Side-chain swaps in a minibinder against a Bacillota DUF192 protein

The binder covers a surface of the DUF192 domain-containing protein from Bacillota that is formed by a short helical stretch and neighbouring loops, where aromatic and aliphatic side chains lie alongside several arginines. The starting design, a 65-residue minibinder, meets it mainly through its first two helices. All structures and binding effects described here are computed, not measured.

Target sequence: MKAVNRSKNTVLAERLILAATFRERLVGLIGTDRLERGSGLLLIPCRAVHTYFMRYAIDAVYLDGSGRVVKVIDTMLPYTFGPVVKEARAVLELPAGTCRGTSTEEGDLFEFVQEVGI

Starting binder sequence: DAYERIRELLEEFIRLLKSGDISDEKRRYLIEFIKMLLEELDEEDDEEAAALKREILDNLSFVNI

Predicted complex (target, then binder):
Amino acid sequence: MKAVNRSKNTVLAERLILAATFRERLVGLIGTDRLERGSGLLLIPCRAVHTYFMRYAIDAVYLDGSGRVVKVIDTMLPYTFGPVVKEARAVLELPAGTCRGTSTEEGDLFEFVQEVGI
Amino acid sequence: DAYERIRELLEEFIRLLKSGDISDEKRRYLIEFIKMLLEELDEEDDEEAAALKREILDNLSFVNI
């Protein structure tokens, strides 16, 4: 699954991992050494993110139910919390610097392209 | 083990609330995050979720939230 910013015509992730269960969303990327460029984690449903016990910084993109960006956290350091955003329905976690490199900002429209198969 | 990671997270969050070693802003975000977790745990229908919720509530009795 890919994450595409239709407002900027950019690709933010080519290989998304989906975190849909309570445990998957809460654990997130804990225990990993890095998030490779072109990879990402989509937390859904989700209104907030934490980075406790993480080993590296990430970018966080909060999305509403239509895929519109409602908040961007550029370079979210380990051992912190993002805000709870009431209108958010998903959070996309990306390698740090991805949002800056793609000019991703509040109001942008994301699309998630699912490839057919497993 | 995923159960161990979740337990470690909860213990750290509770320790942060008790210790006050975080900024006022991060403390507010943590409290909001914990309230969100409690709402999500109410939606889970299993013994682990119920036990986790009880543990959170027991530790929150001193925090006044």

Each variant is built on the current lead, initially the starting design, and compared with it. Swapped residues always belong to the binder.

(1) With phenylalanine in place of Leu16 and isoleucine in place of Glu40, predicted binding comes out weaker than for the current lead. In the lead, Leu16 in helix 1 rests against target Tyr52, while Glu40 in helix 2 touches target Phe22 and forms a salt bridge with target Arg25. Isoleucine cannot make that bridge, but the variant has no reliable modelled placement, so neither swap can be singled out.

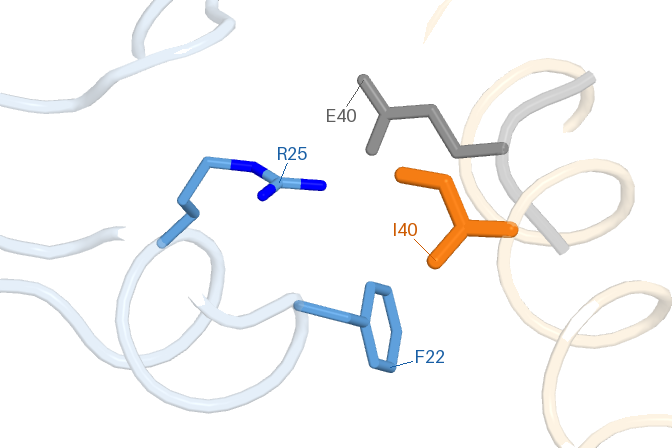
Isoleucine in place of Glu40 near target Phe22 and Arg25, with the old side chain in gray, the new one in orange and target residues in blue. Each close-up shows one of several predicted models, with close polar atoms joined by dashes; the discussion ignores those that don't recur across predictions.

(2) In comparison to the current lead, the binder carrying tryptophan in place of Phe13 and alanine in place of Leu30 shows a large gain in predicted affinity. Trp13 in helix 1 keeps the contacts with target His50, Tyr52 and Phe81 and also reaches target Leu26. Ala30 in helix 2 still touches target Phe81, and binder Lys26 gains a hydrogen bond to target Tyr52. The smaller alanine may make room for the larger ring, though their contributions are not separated. Both swaps are carried forward.

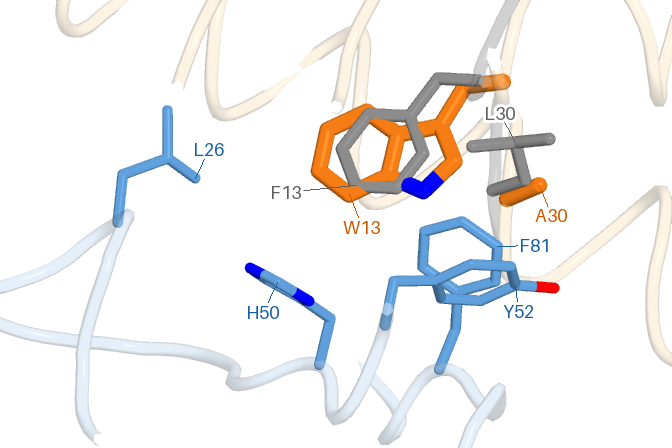
Tryptophan in place of Phe13 and alanine in place of Leu30, with target Leu26, His50, Tyr52 and Phe81.

(3) If valine in place of Leu37 and glutamine in place of Asn64 are tested together, they are expected to come out behind the current lead. Val37 in helix 2 keeps target Phe22 but loses target Leu26, as does binder Trp13. Loop position 64 makes no lasting target contact in either form, so looser packing around the shorter valine is the likelier cause.

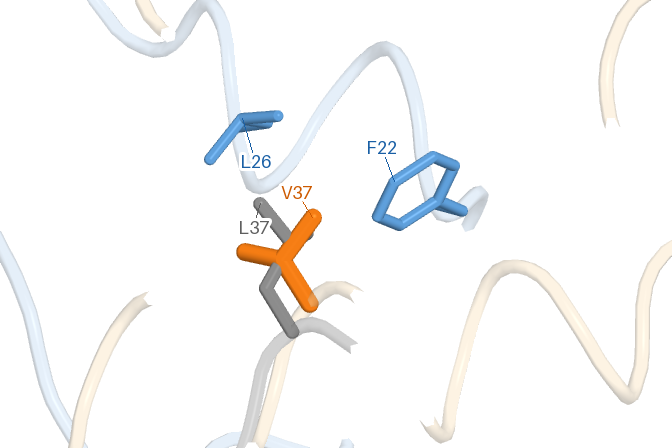
Valine in place of Leu37, with target Phe22 and Leu26.

(4) Carrying aspartate in place of Glu32, the modelled complex appears about as stable as the current lead. Glu32 in helix 2 only grazes target Val84, and aspartate sits against it more fully, with no evident benefit. The lead is unchanged.

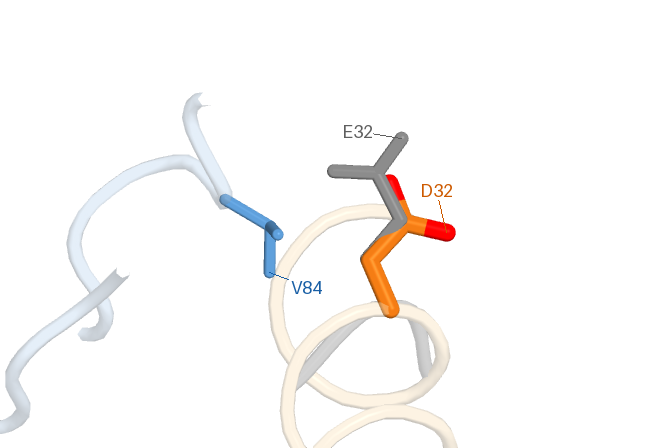
Aspartate in place of Glu32, with target Val84.

(5) The binder with isoleucine in place of Glu8 and arginine in place of Lys26 is predicted to bind less avidly than the current lead. Ile8 in helix 1 turns a glancing contact with target Phe53 into a fuller one. Arg26 in helix 2 keeps lysine's hydrogen bonds to target Tyr52 and the backbone of target Tyr79. These contacts do not explain the loss.

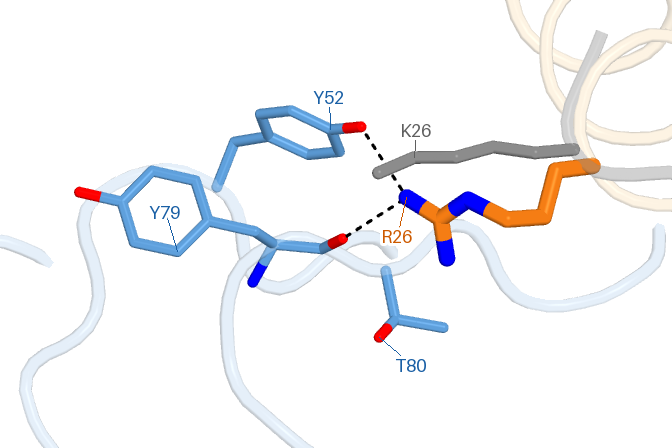
Arginine in place of Lys26, with target Tyr52, Tyr79 and Thr80.

(6) The mutant with asparagine in place of Ile6 and glutamate in place of Leu9 is expected to bind far less avidly than the current lead. In the lead, these helix 1 residues together cover the target's Arg23, Leu26, Val27, Ile30, His50, Tyr52 and Phe53. The variant cannot be placed with confidence, plausibly because polar groups are costly to bury against this largely nonpolar patch.

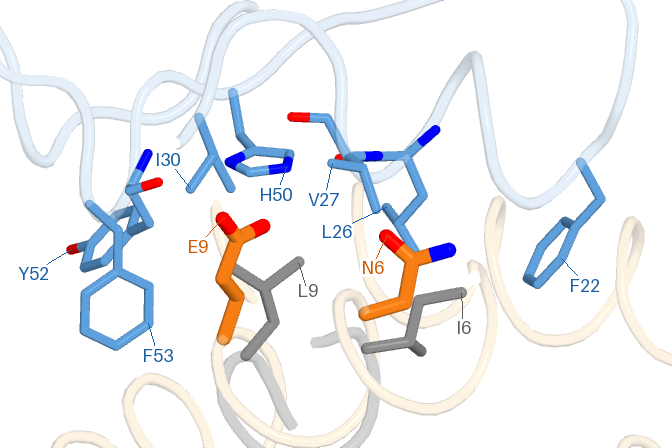
Glutamate in place of Leu9 and asparagine in place of Ile6, laid onto the earlier design's pose, with target residues including Leu26, Val27, Ile30 and Tyr52.

(7) With asparagine in place of Ala30 and leucine in place of Met36, predicted binding comes out much weaker than for the current lead. Asn30 still meets target Phe81, now setting a polar amide against the ring. Leu36 in helix 2 only brushes target Arg47, Ala48 and Val84, which methionine covers. Binder Lys26 loses its hydrogen bonds and binder Phe33 loses target Leu26, suggesting a wider disturbance of helix 2.

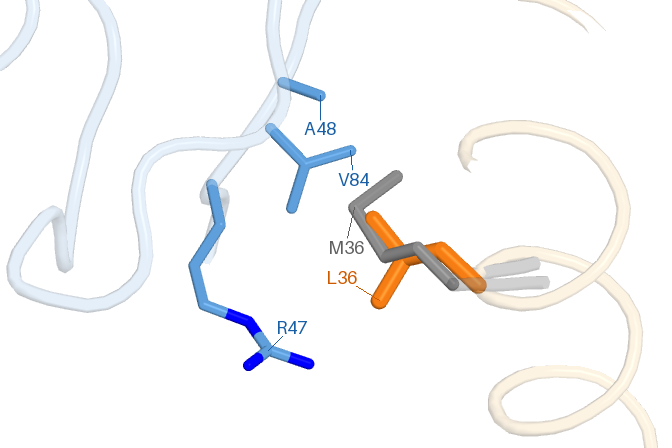
Leucine in place of Met36, with target Arg47, Ala48 and Val84.

(8) In comparison to the current lead, the binder carrying threonine in place of Arg5 shows a gain in predicted affinity. Both residues lie against target Val27 and Ile30 from helix 1, so the contacts alone do not explain it. A compact, uncharged side chain may suit these aliphatic partners better than a long, charged one. Thr5 is carried forward.

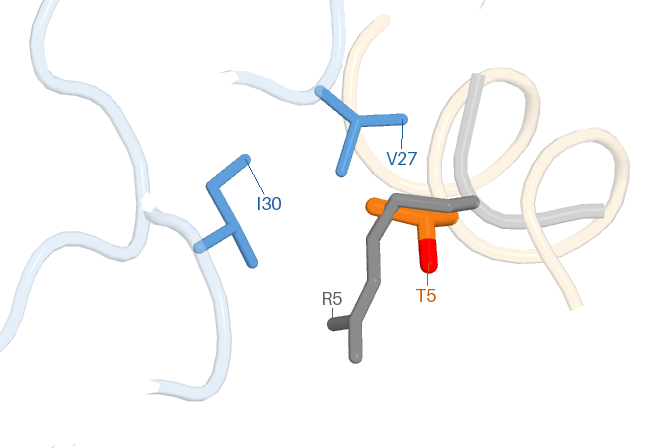
Threonine in place of Arg5, with target Val27 and Ile30.

(9) If leucine in place of Phe33 and glutamate in place of Asp46 are tested together, they are expected to come out far behind the current lead. Leu33 in helix 2 keeps target His50 and Phe81 but loses target Leu26, Ala48 and Val49, while loop position 46 keeps its salt bridge to target Arg23. Other contacts shift, with binder Trp13 losing target Leu26 and binder Tyr3 gaining target Arg23. Leucine probably underfills the space that the ring occupies.

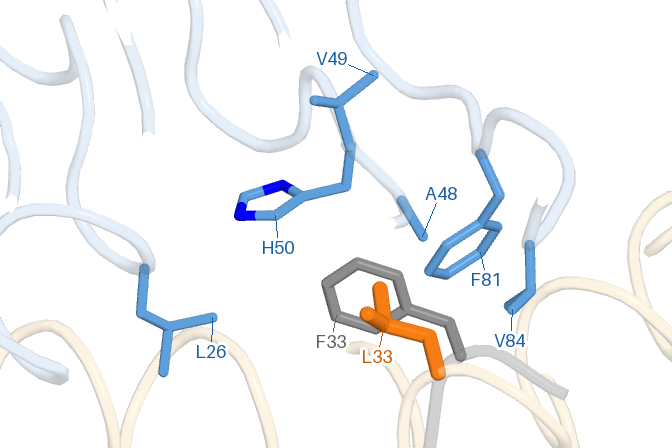
Leucine in place of Phe33, with target Leu26, Ala48, Val49, His50, Phe81 and Val84.

(10) Carrying tyrosine in place of Leu37, the modelled complex appears less stable than the current lead. Tyrosine trades target Phe22 for target Leu26 and a hydrogen bond to target His50. Binder Thr5 loses target Ile30, and binder Ile6 moves from target Arg23 and Val27 to Phe22. The bulky ring seems to displace helix 1 at a cost the new bond does not repay.

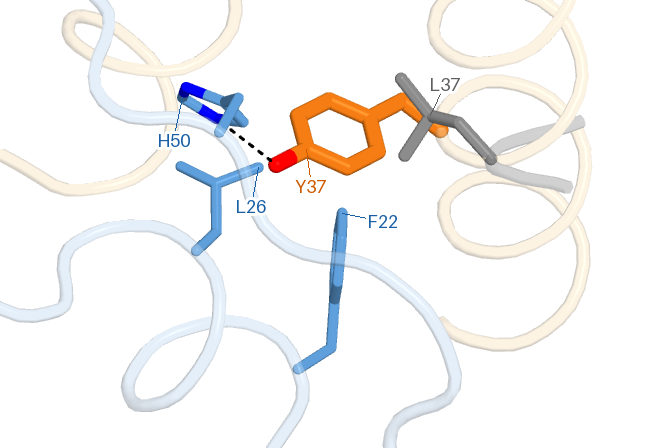
Tyrosine in place of Leu37, with target Phe22, Leu26 and His50.

(11) The binder with phenylalanine in place of Leu16, this time alone, is predicted to bind far less avidly than the current lead. Leucine here lightly touches target Tyr52 and Phe81, whereas phenylalanine settles against Phe81. Binder Lys26 loses its hydrogen bonds and binder Ile6 loses target Val27, so the ring may crowd its neighbours.

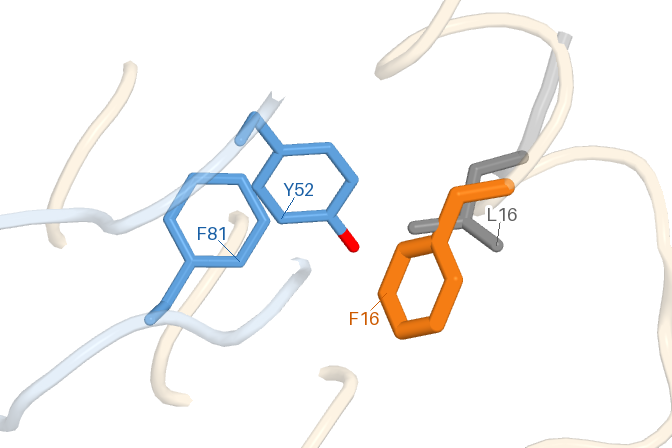
Phenylalanine in place of Leu16, with target Tyr52 and Phe81.

(12) The mutant with phenylalanine in place of Trp13 and methionine in place of Phe33 is expected to bind far less avidly than the current lead. The lead's rings both contact target Leu26, His50 and Phe81. No dependable arrangement emerges for the variant, perhaps because shrinking one ring and removing the other hollows out the interface.

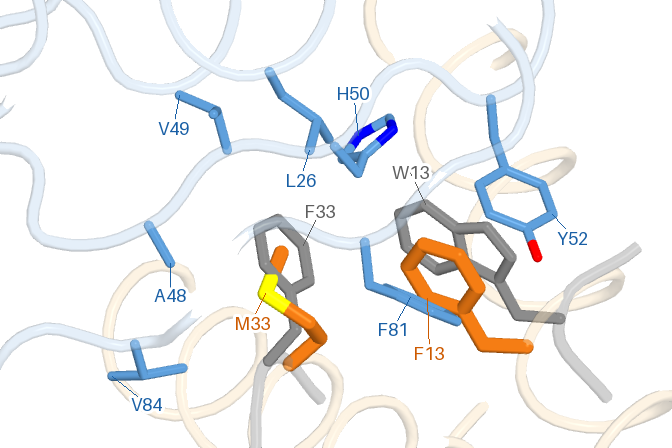
Phenylalanine in place of Trp13 and methionine in place of Phe33, with target residues including Leu26, His50, Tyr52 and Phe81.

(13) With phenylalanine in place of Met36, predicted binding comes out about equal to the current lead. The ring covers target Arg47, Ala48 and Val84 as methionine does, although binder Ala2 loses target Arg23. The site seems to accept extra bulk without rewarding it, and Met36 stays.

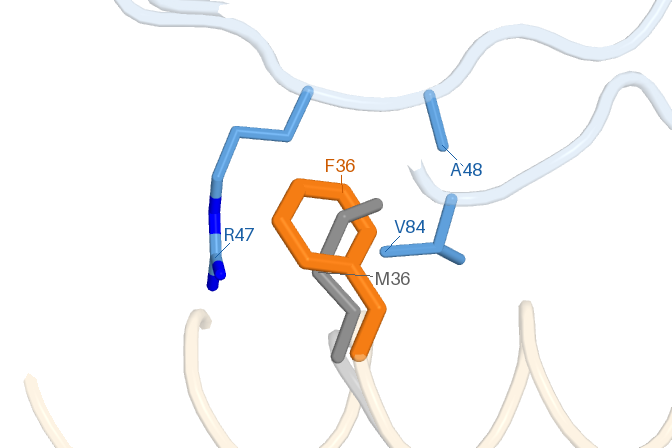
Phenylalanine in place of Met36, with target Arg47, Ala48 and Val84.

(14) In comparison to the current lead, the binder carrying tyrosine in place of Trp13 and tyrosine in place of Glu44 shows a large loss of predicted affinity. In the lead, Trp13 spans target Leu26, His50, Tyr52 and Phe81, and loop residue Glu44 touches target Phe22. The variant's position on the target is uncertain. Burying a hydroxyl at position 13 may be costly, but either swap could be responsible.

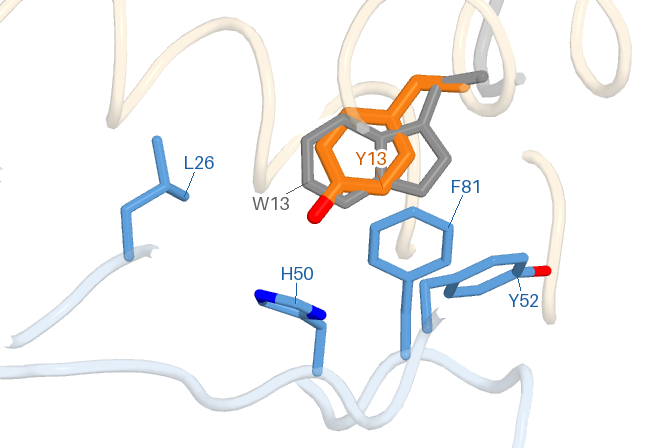
Tyrosine in place of Trp13, with target Leu26, His50, Tyr52 and Phe81.

(15) If methionine in place of Ala2 and glutamine in place of Lys26 are tested together, they are expected to come out ahead of the current lead. Met2 in helix 1 extends alanine's contact with target Arg23 to target Glu24 and Val27. Gln26 gives up the hydrogen bonds to target Tyr52 and Tyr79, lies against target Thr80 and Phe81, and hydrogen-bonds to the Phe81 backbone. Binder Glu44 gains a salt bridge to target Arg23. Broader coverage at either site may account for the gain, and both swaps are carried forward.

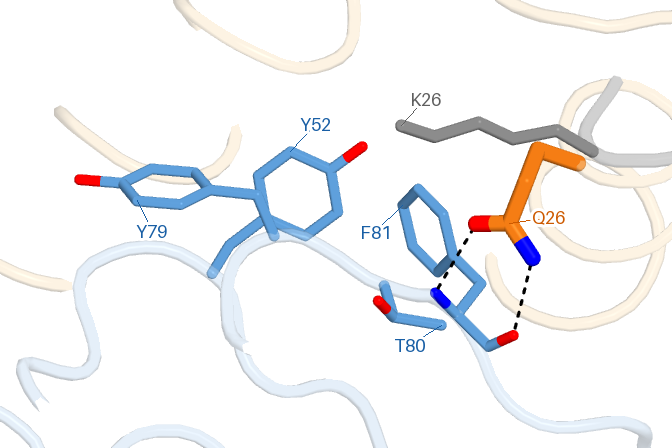
Glutamine in place of Lys26, with target Tyr52, Tyr79, Thr80 and Phe81.

(16) Carrying leucine in place of Met36, the modelled complex appears as stable as the current lead. Contact simply moves from target Ala48 to Val84, and the swap is not kept. This points to Asn30 as the likelier liability in variant 7, although the lead has since changed.

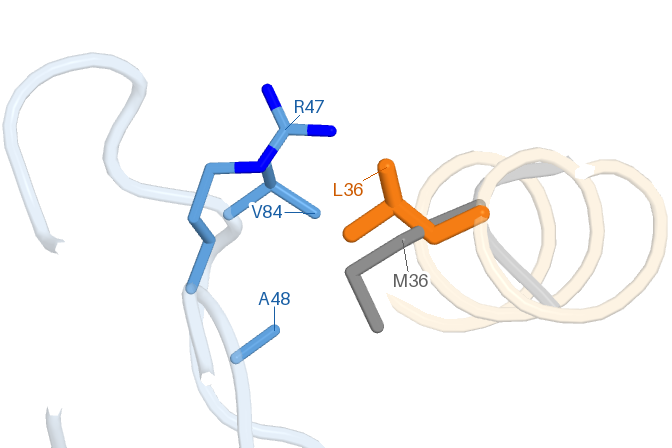
Leucine in place of Met36, with target Arg47, Ala48 and Val84.

(17) The binder with alanine in place of Glu8 and glycine in place of Glu40 is predicted to bind far less avidly than the current lead. Ala8 retains target Phe53, but Gly40 loses the salt bridge to target Arg25 and most contact with target Phe22. Binder Met2 and Thr5 shift from target Val27 toward Leu26. Glycine may also destabilize helix 2.

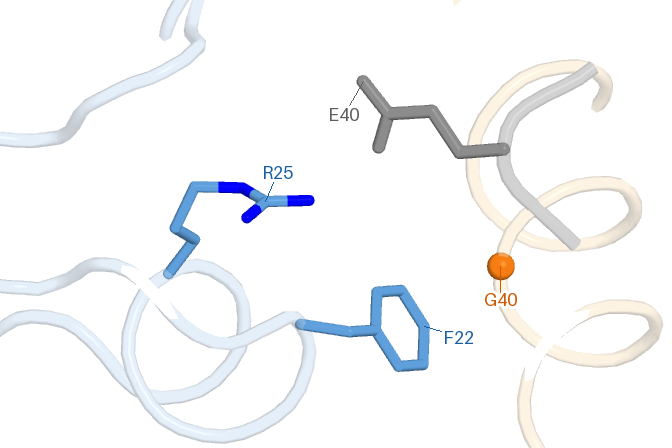
Glycine in place of Glu40, with target Phe22 and Arg25.

(18) The mutant with alanine in place of Glu8 and leucine in place of Met36 is expected to bind about as the current lead does, and is not kept. Ala8 again touches target Phe53, and Leu36 exchanges target Ala48 for Arg47 and Val84. Since Ala8 appears tolerated, Gly40 probably causes the loss in variant 17.

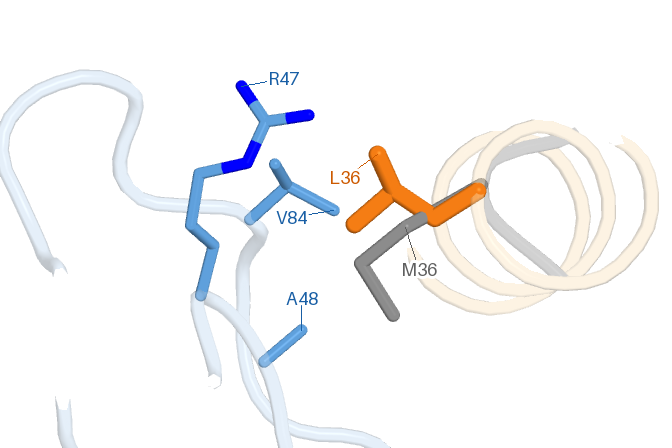
Leucine in place of Met36, with target Arg47, Ala48 and Val84.

(19) With asparagine in place of Tyr29, predicted binding comes out about equal to the current lead. Tyrosine in helix 2 lies along target Phe81, Gly82 and Pro83. Asparagine loses Pro83 but adds a hydrogen bond to the Phe81 backbone, which may compensate. Tyr29 stays.

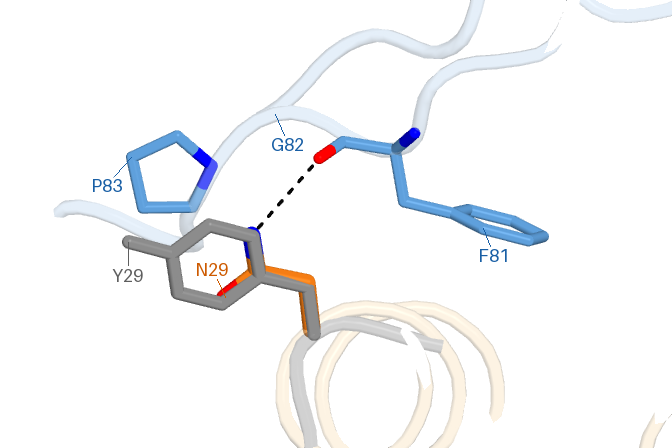
Asparagine in place of Tyr29, with target Phe81, Gly82 and Pro83.

The best design overall is variant 15, which differs from the start by Met2, Thr5, Trp13, Gln26 and Ala30. Its interface is modelled with confidence, and its predicted binding is far stronger than that of the starting design.

Final binder sequence: DMYETIRELLEEWIRLLKSGDISDEQRRYAIEFIKMLLEELDEEDDEEAAALKREILDNLSFVNI

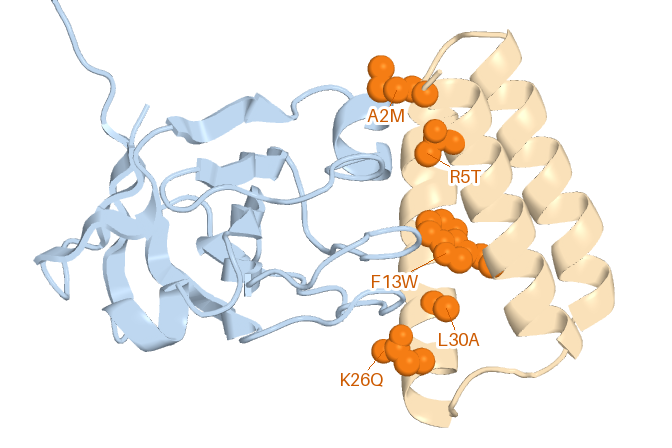
The whole final complex, with the target in pale blue, the binder in pale orange and side chains that differ from the start as orange spheres.

The predictions favor a closely fitted nonpolar core over target Leu26, His50, Tyr52 and Phe81. On the binder, this means tryptophan at 13 paired with alanine at 30, phenylalanine at 33, aliphatic residues at 6 and 9, and leucine at 16 and 37. Around that core they favor threonine at 5, methionine at 2 together with glutamine at 26, and glutamate at 40 facing target Arg25. Further acidic binder residues pair with target Arg23 and Arg47. Binder positions 29, 32 and 36 tolerate the alternatives tried, as position 8 does alanine.

The predictions argue against aromatic rings at binder positions 16 and 37. On evidence from paired swaps, they also disfavor polar residues at 6, 9 and 30, smaller side chains at 13, 33 and 37, and loss of the glutamate at 40.